Design review of an antibody Fv against N-acylglucosamine 2-epimerase

A lone tryptophan, set on a helix among leucine, phenylalanine, histidine, glutamine and lysine side chains, is the most distinctive residue of this site on a Bacteroidota N-acylglucosamine 2-epimerase. Neighbouring helices and loops complete the surface. The structures and binding effects described here come from a prediction model, so they are plausible guesses at best, and none is a measurement.

Target sequence: MNFTEDWKLVTNRDSAKDVIYQRRFIDHISFGHDVETAFLLLEASHALGIEQDTLTLKVARKLVDHSLANGFDNETGGFYGEGYYFPDADTITILEKDAQWWVQAEGLNALLLMAKIFPEEPNYLHNFQKIWKYIDTNLIDKEYGDWYFHGLNHHPEAKTAPKSSIWKANYHNGRALMNCIRLLRDESEVANHFRELSDSINQKPE

Starting design: VH: QVQLVQSGAEVKKPGSSVKVSCKASGGSLRISQNSWVRQAPGQGLEWMGSIFLLLRYLNYAQKFQGRVTITADESTSTAYMELSSLRSEDTAVYYCARMDLLGDMHWGQGTLVTVSS VL: DIQMTQSPSSVSASVGDRVTITCRASQGINYALNWYQQKPGKAPKLLIYAASDLQSGVPSRFSGSGSGTDFTLTISSLQPEDFATYYCQQESWYSTFGQGTKVEIK

Co-folded model of the target and the binder:
């Protein structure tokens, strides 16, 4: 176990608090990046001209499904930001339940794409609708427009904070929303391509 | 608020066809799921089929396959259901329903179709 | 087609009672189940979607639970306006309604 052996030896010798904390978990999950990655993988596959890339489609779907199963608040609607797998826990641990604006924008885009590719699975559209309702209720500044950085249900102080940080510069919202618009207008060649691939795999009876 | 207005009641002879319309006062037909549900007198609800242009979805209940045709006209925001080869047991109230992207559902007022000789 | 079986077919209850209606699918449908209320002469009204999610404007005394094949609609404290017939519906490529459960107020 050369890689894991080297990794374990570093873990056993680390004394700094931050490094020890990092070594105490098995894996760290960013749900916003995972759902974004699902979309980008399919976009890249299509841009490269790969015609029957069933592997990339399967991987993209697993990223979205894992995020829905482990990083989605089914009661309020919306993705959590991050999760951790710790050695002493049976399931993923959510340390912070607030919904960040960019995570929800990427979630909308990914779920709508999956709904168009796999319309037989109602959960993609259903959870798209839940995120949209969450954004409408908790993230949109109806007085001045644009989105709060955090959901008001967990961070009421977000109402007075800057709505977008300089780090975000609205790129996530802009790209994700433009892709959602493209999907809603039936103008996504990525969605059409992978829908055709999905339909060919799941041939309808009769 | 979106309102769905269906075409009026019809009396039809066995073997004929009926086409019921369902016009929405707002919203976009393409990004809404439009469903047709019927209810015979004293009976339960029966799904006939749904069209959802956004998802390229058009499916019919097996019972009605071959007799039912569901279409949509985006320019008028109107969905249609046509049922052919009518029988007396097709006497029912026919409802249209529309679910928007927020998950809100709206129902038409219903259209009574009576099949009698 | 997936068969949806509701029980009971009818229930007679008093105002304030807890009413429980069950719905069983002939095969797994995950969370793809809706509940509807219908009063005589009216179009159905969506109460619950995705097994447990309450539709806007529906009183909190209504709740749904279950996944897979077994689902439950609960009215925690029956009110006079809750006299109606209740239907479950599965929704995937195809859709199927249950037979209905008539709730009668004593």
């Amino acid at each position: 176990m050369n890689f894991t052996e080297d990794w374990k030896l570093v873990t056993n010798r680390d004394s700094a608090k931050d490094v020890i904390y990092q070594r105490r978990f098995i894996d760290h999950i960013s749900f916003g990046h995972d759902v974004e990655t699902a979309f980008l993988l399919l976009e890249a596959s299509h841009a490269l001209g790969i015609e029957q890339d069933t592997l990339t489609l399967k991987v993209a779907r697993k990223l979205v499904d894992h995020s829905l199963a482990n990083g989605f608040d089914n009661e309020t609607g919306g993705f959590y930001g991050e999760g951790y797998y710790f050695p002493d826990a049976d399931t993923i641990t959510i340390l912070e339940k607030d919904a960040q604006w960019w995570v929800q924008a990427e979630g909308l885009n990914a779920l709508l794409l999956m709904a168009k590719i796999f319309p037989e699975e109602p959960n993609y559209l259903h959870n798209f609708q839940k995120i949209w309702k969450y954004i409408d209720t908790n993230l949109i500044d109806k007085e001045y427009g644009d989105w709060y950085f955090h959901g008001l249900n967990h961070h009421p102080e977000a109402k007075t904070a800057p709505k977008s940080s300089i780090w975000k510069a609205n790129y996530h919202n802009g790209r994700a929303l433009m892709n959602c618009i493209r999907l809603l207008r039936d103008e996504s060649e990525v969605a059409n391509h992978f829908r055709e691939l999905s339909d060919s795999i799941n041939q309808k009876p009769e | 608020q979106v309102q769905l207005v269906q075409s009026g009641a019809e009396v039809k002879k066995p073997g004929s066809s009926v086409k019921v319309s369902c016009k929405a006062s707002g919203g976009s037909l393409r990004i809404s799921q439009n469903s047709w549900v019927r209810q015979a007198p004293g009976q339960g609800l029966e799904w006939m089929g749904s069209i959802f242009l956004l998802l390229r979805y058009l499916n019919y209940a097996q019972k009605f396959q071959g007799r039912v045709t569901i279409t949509a006209d985006e320019s008028t925001s109107t969905a249609y259901m046509e049922l052919s080869s009518l029988r007396s047991e097709d006497t029912a109230v026919y409802y249209c329903a529309r679910m928007d992207l927020l998950g809100d559902m709206h129902w038409g007022q219903g259209t009574l179709v009576t099949v009698s000789s | 087609d997936i068969q949806m079986t509701q029980s009971p077919s009818s229930v007679s209850a008093s105002v304030g009672d807890r009413v429980t209606i069950t719905c069983r699918a002939s095969q797994g449908i995950n969370y793809a189940l809706n509940w509807y209320q219908q009063k005589p002469g009216k179009a159905p009204k969506l109460l619950i979607y995705a097994a447990s999610d309450l539709q806007s404007g529906v009183p909190s005394r209504f709740s749904g639970s279950g996944s897979g094949t077994d689902f439950t609609l609960t009215i925690s404290s029956l009110q006079p306006e809750d006299f109606a017939t209740y239907y479950c519906q599965q929704e995937s490529w195809y859709s199927t309604f249950g037979q209905g459960t008539k709730v009668e107020i004593k």

Binder residues carry H: for the heavy chain or L: for the light chain, and residues without a prefix belong to the target. Numbering is sequential along each chain and follows no antibody scheme.

At the start, CDR-H3 lays H:L102 against that tryptophan, W132, and H:L101 against F128 and L184, while H:D104 forms a salt bridge with K133. CDR-H2 covers A115, K116, L125 and L184 and reaches R195. On the light chain, L:Y49, L:A50 and L:D53 gather around H126, and L:W93 lies over the loop residues P119, E120 and K204.

1. The candidate H:R56Y is predicted to bind far worse than the starting design. In CDR-H2, the arginine has a backbone hydrogen bond with R195, whereas the tyrosine variant cannot be placed reliably on the target. A backbone bond need not depend on the side chain, so the inference is that a rigid ring fits here less well than a long, flexible cation. The start remains the running best.

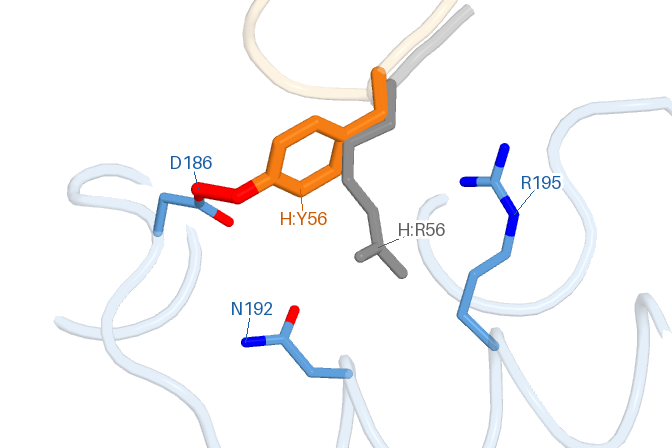
H:R56Y is shown near target D186, N192 and R195, with the old side chain in gray, the new one in orange and target residues in blue. The close-ups each come from a single predicted structure, whose polar contacts are dashed; the text goes by what most predictions agree on, which may be fewer bonds.

2. H:I31P ranks far worse and is dropped. The isoleucine in CDR-H1 rests against L184, and with proline the model finds no convincing complex. Proline restricts the backbone and removes an amide hydrogen, so it may distort the loop as well as shorten its hydrophobic reach.

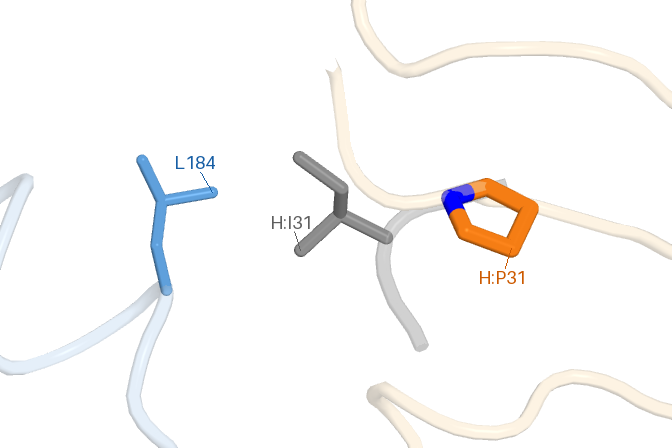
H:I31P is overlaid on the earlier design's pose, beside target L184.

3. The mutation H:F52L is expected to hurt badly. This CDR-H2 phenylalanine lies against L125 on the target helix, and the leucine variant has no dependable binding position. Both side chains are hydrophobic, which suggests that the size or flat shape of the ring matters. H:F52 stays.

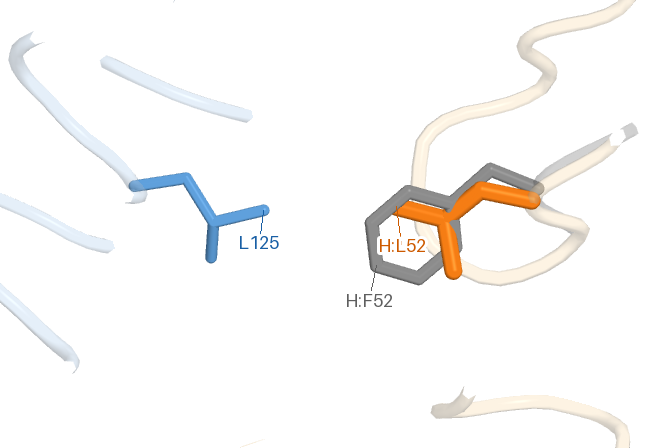
H:F52L is shown with target L125.

4. With H:G103E + L:S92L, the design ranks far worse, and neither mutation is kept. H:G103 in CDR-H3 only grazes Q129, and L:S92 in CDR-L3 has no consistent partner. The new complex is too uncertain to read contacts from. Glutamate may be too large or too charged for the space beside Q129, but the light-chain mutation could also be responsible.

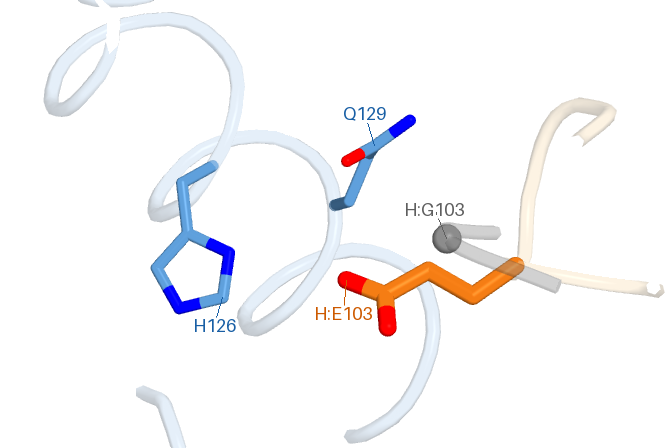
H:G103E is shown with target H126 and Q129.

5. L:S52N is predicted to bind better and becomes the running best. The CDR-L2 serine makes no lasting contact, while the longer asparagine brushes N74 and K130. Elsewhere, L:A32 settles against P122, H:L101 leaves L184, and the salt bridges from H:D104 to K133 and from L:D53 to K130 disappear. The interface seems to shift a little, but this mixture of gains and losses does not clearly explain the improvement.

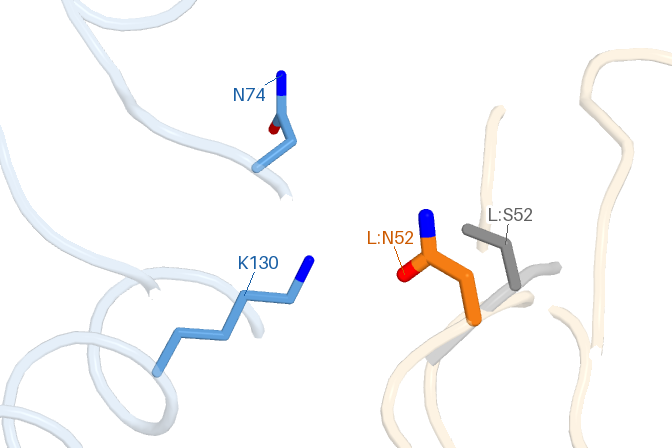
L:S52N is shown with target N74 and K130.

6. The candidate H:L102P + L:Y49E + L:N52D ranks far worse than the running best and is set aside. Beforehand, H:L102 leans on W132, the framework residue L:Y49 lies against H126 and hydrogen-bonds to Q129, and L:N52 skims N74 and K130. Afterwards, no trustworthy arrangement emerges. Proline could bend CDR-H3, and glutamate removes an aromatic surface from beside H126, but the effects of the mutations cannot be separated.

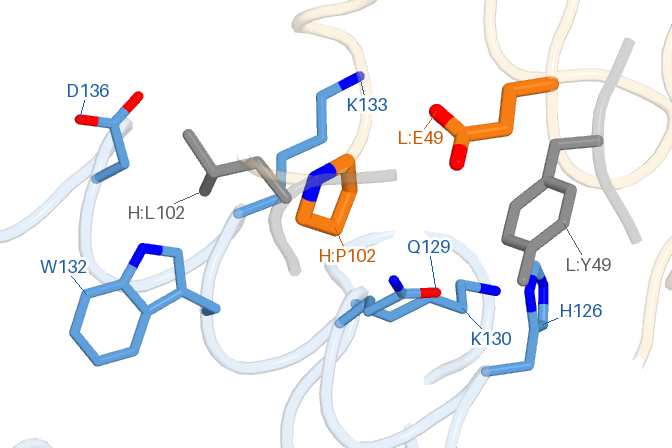
H:L102P + L:Y49E is shown with target H126, Q129, K130, W132, K133 and D136.

7. For H:L55Y + L:D53Q + L:Y94Q, predicted binding is far worse, and the running best stands. In that design, H:L55 nestles against A115 and K116 and has a backbone hydrogen bond with R195, L:D53 now pairs with K133, and L:Y94 just reaches P205. The model cannot settle on a placement for the variant. Crowding by tyrosine at the leucine's position is one possible cause, though it is not tested alone.

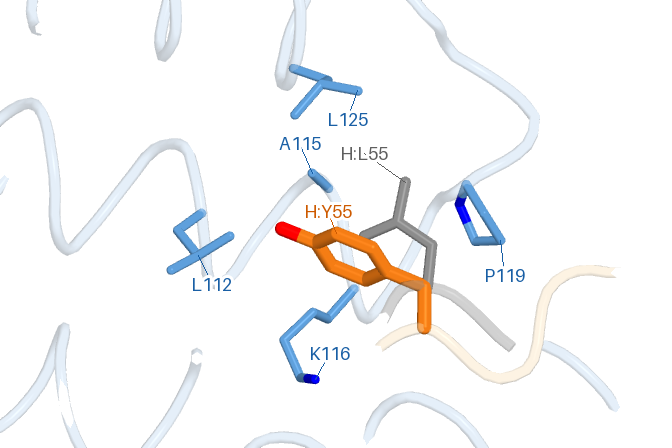
H:L55Y is overlaid on the earlier design's pose, among target L112, A115, K116, P119 and L125.

8. Together, H:L54N + H:R56L + L:Y49P are expected to hurt severely, and none is carried forward. H:L54 touches L184 and has a backbone hydrogen bond with K116, H:R56 bonds to N192 as well as R195, and L:Y49 meets H126 and Q129. The variant gives no reliable picture of the interface. It makes a hydrophobic contact polar, removes a hydrogen-bonding side chain and puts proline in the framework, any of which could account for the result.

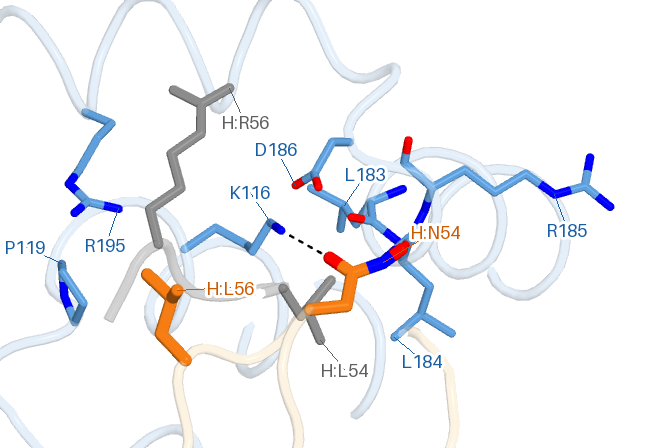
H:L54N + H:R56L is shown with target K116, P119, L183, L184, R185, D186 and R195.

9. H:G103A + L:E91L ranks better, and both mutations enter the running best. Alanine sits against Q129, which glycine only grazes. In CDR-L3, a glutamate in faint contact with P122 gives way to a leucine that presses against H126. Nearby, L:Y31 gains contact with N74, and L:N52 hydrogen-bonds to that residue's backbone. Modest nonpolar side chains plausibly fill gaps along the helix, although neither mutation can take the credit alone.

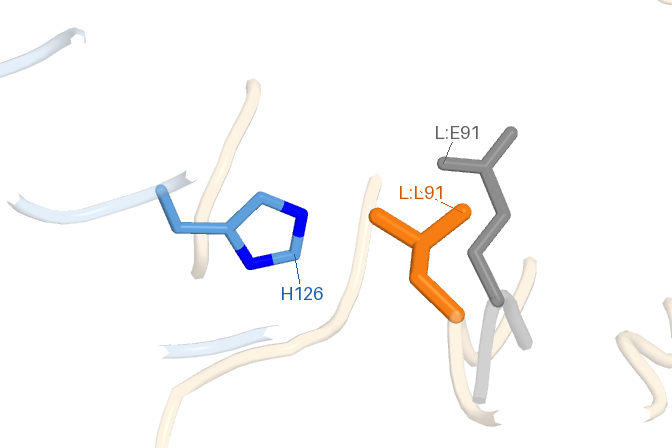
L:E91L is shown with target H126.

10. The candidate H:L55Q is predicted to bind far worse, so the leucine stays. Glutamine keeps the backbone bond with R195, but trades leucine's close fit against A115 and K116 for a hydrogen bond to the A115 backbone and contact with P119. H:R30 loses its bond to the L184 backbone, and H:A103 and L:Y49 no longer lie against Q129, while L:D53 regains its salt bridge with K130. The new polar contacts apparently cannot replace the hydrophobic fit.

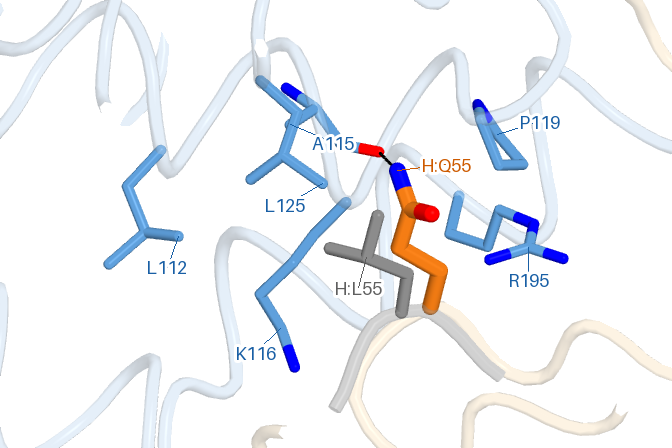
H:L55Q is shown with target L112, A115, K116, P119, L125 and R195.

11. With H:L102S + L:Y94R, the design ranks about the same, and the running best is unchanged. Leucine's contact with W132 and D136 is replaced by a hydrogen bond from serine to W132. L:Y94 is at the edge of E206, and the arginine finds no regular partner. Both positions seem to allow some variety, unless opposing effects cancel.

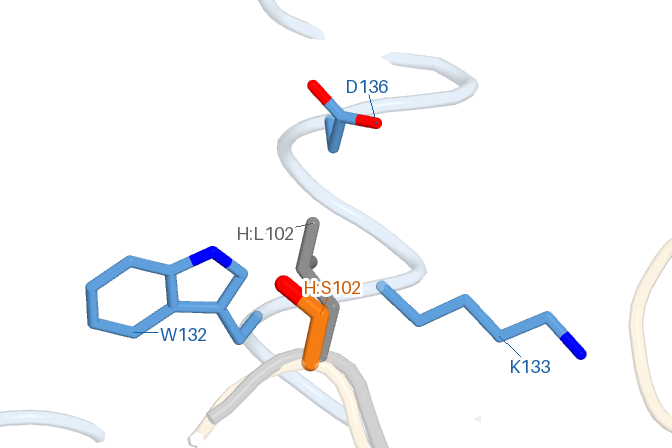
H:L102S is shown with target W132, K133 and D136.

12. H:M99W + H:A103G + L:W93R is expected to hurt greatly and is discarded. In the running best, H:M99 lightly touches Q129, H:A103 sits against it, and L:W93 spreads over E120 and P205. The variant's position on the target is unresolved. Added bulk in CDR-H3, loss of the alanine methyl and loss of the broad CDR-L3 ring are all possible causes.

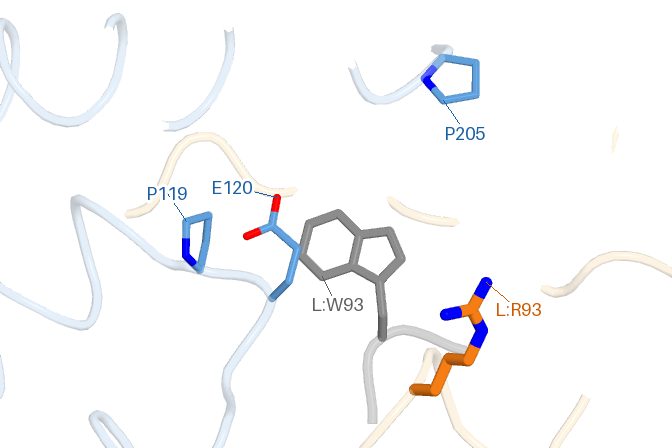
L:W93R is shown with target P119, E120 and P205.

13. The mutation H:R30D ranks far worse, so the arginine is retained. From CDR-H1, it hydrogen-bonds to the L184 backbone and lies along R185, whereas aspartate holds no stable contact. The salt bridge from L:D53 also moves from K133 to K130. Aspartate is short and cannot donate a side-chain hydrogen bond to a backbone carbonyl, and its charge may be unwelcome near D186.

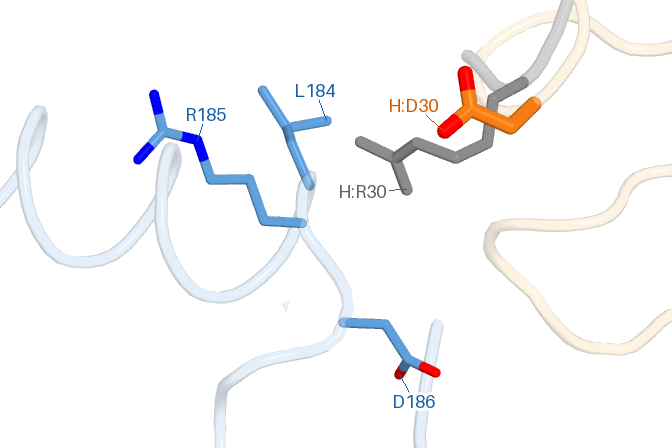
H:R30D is shown with target L184, R185 and D186.

14. The candidate H:I31L + L:N52S + L:D53S is predicted to bind better and becomes the running best. H:L31 only brushes L184, as the isoleucine does by this stage. Restoring L:S52 gives up hydrogen bonds to N74 and K130, and L:S53 exchanges close contact and a salt bridge with K133 for a light touch on K130. Elsewhere, H:N59 bonds to K204, L:S56 bonds to K133 and L:L91 meets P122, while H:R30 and L:Y49 ease away from R185 and Q129 respectively. Smaller CDR-L2 side chains may let the Fv reseat, but the contacts at the mutated positions do not explain the gain.

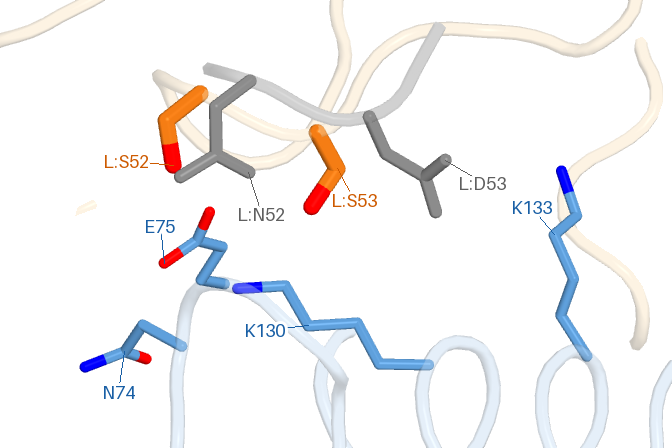
L:N52S + L:D53S is shown with target N74, E75, K130 and K133.

Candidate 14 is the best design overall. It differs from the start by H:I31L + H:G103A + L:D53S + L:E91L, is predicted to bind far better, and has a confidently modelled interface.

Final design: VH: QVQLVQSGAEVKKPGSSVKVSCKASGGSLRLSQNSWVRQAPGQGLEWMGSIFLLLRYLNYAQKFQGRVTITADESTSTAYMELSSLRSEDTAVYYCARMDLLADMHWGQGTLVTVSS VL: DIQMTQSPSSVSASVGDRVTITCRASQGINYALNWYQQKPGKAPKLLIYAASSLQSGVPSRFSGSGSGTDFTLTISSLQPEDFATYYCQQLSWYSTFGQGTKVEIK

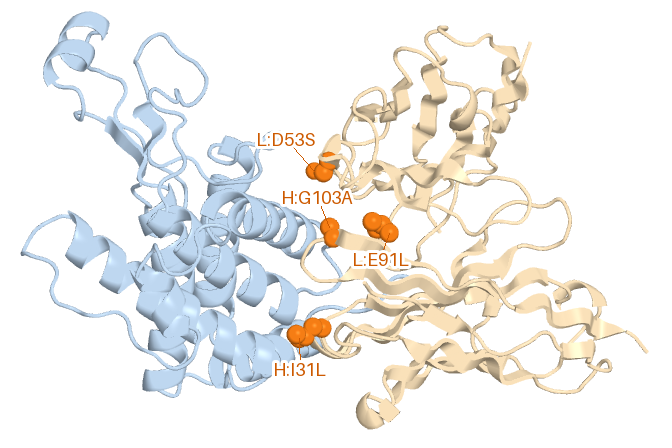
The whole final complex is shown with the target in pale blue, the binder in pale orange and the side chains that differ from the start as orange spheres.

The predictions favor a heavy chain with closely fitted hydrophobic side chains flanked by arginines. Single mutations give the clearest support for an aromatic ring at H:F52 against L125, a leucine at H:L55 against A115 and K116, and long hydrogen-bond donors at H:R30 and H:R56. In the final model, H:R30 reaches the L184 backbone, and H:R56 engages D186, N192 and R195. H:L54 on L184, H:L101 on F128, H:D104 paired with K133, and L:W93 over E120, K204 and P205 also carry the interface, though none is tested alone.

Along the helix from P122 to K133, the favored design has a small nonpolar residue at H:A103, a leucine at L:L91 and serines in CDR-L2, on the evidence of combined mutations. W132 appears to accept either leucine or serine at H:102.

The predictions argue against an acid at H:30, proline at H:31, leucine in place of the H:52 ring, glutamine at H:55 and tyrosine at H:56. They also give little reason to chase salt bridges with K130 and K133, since candidates that lose them can still rank better.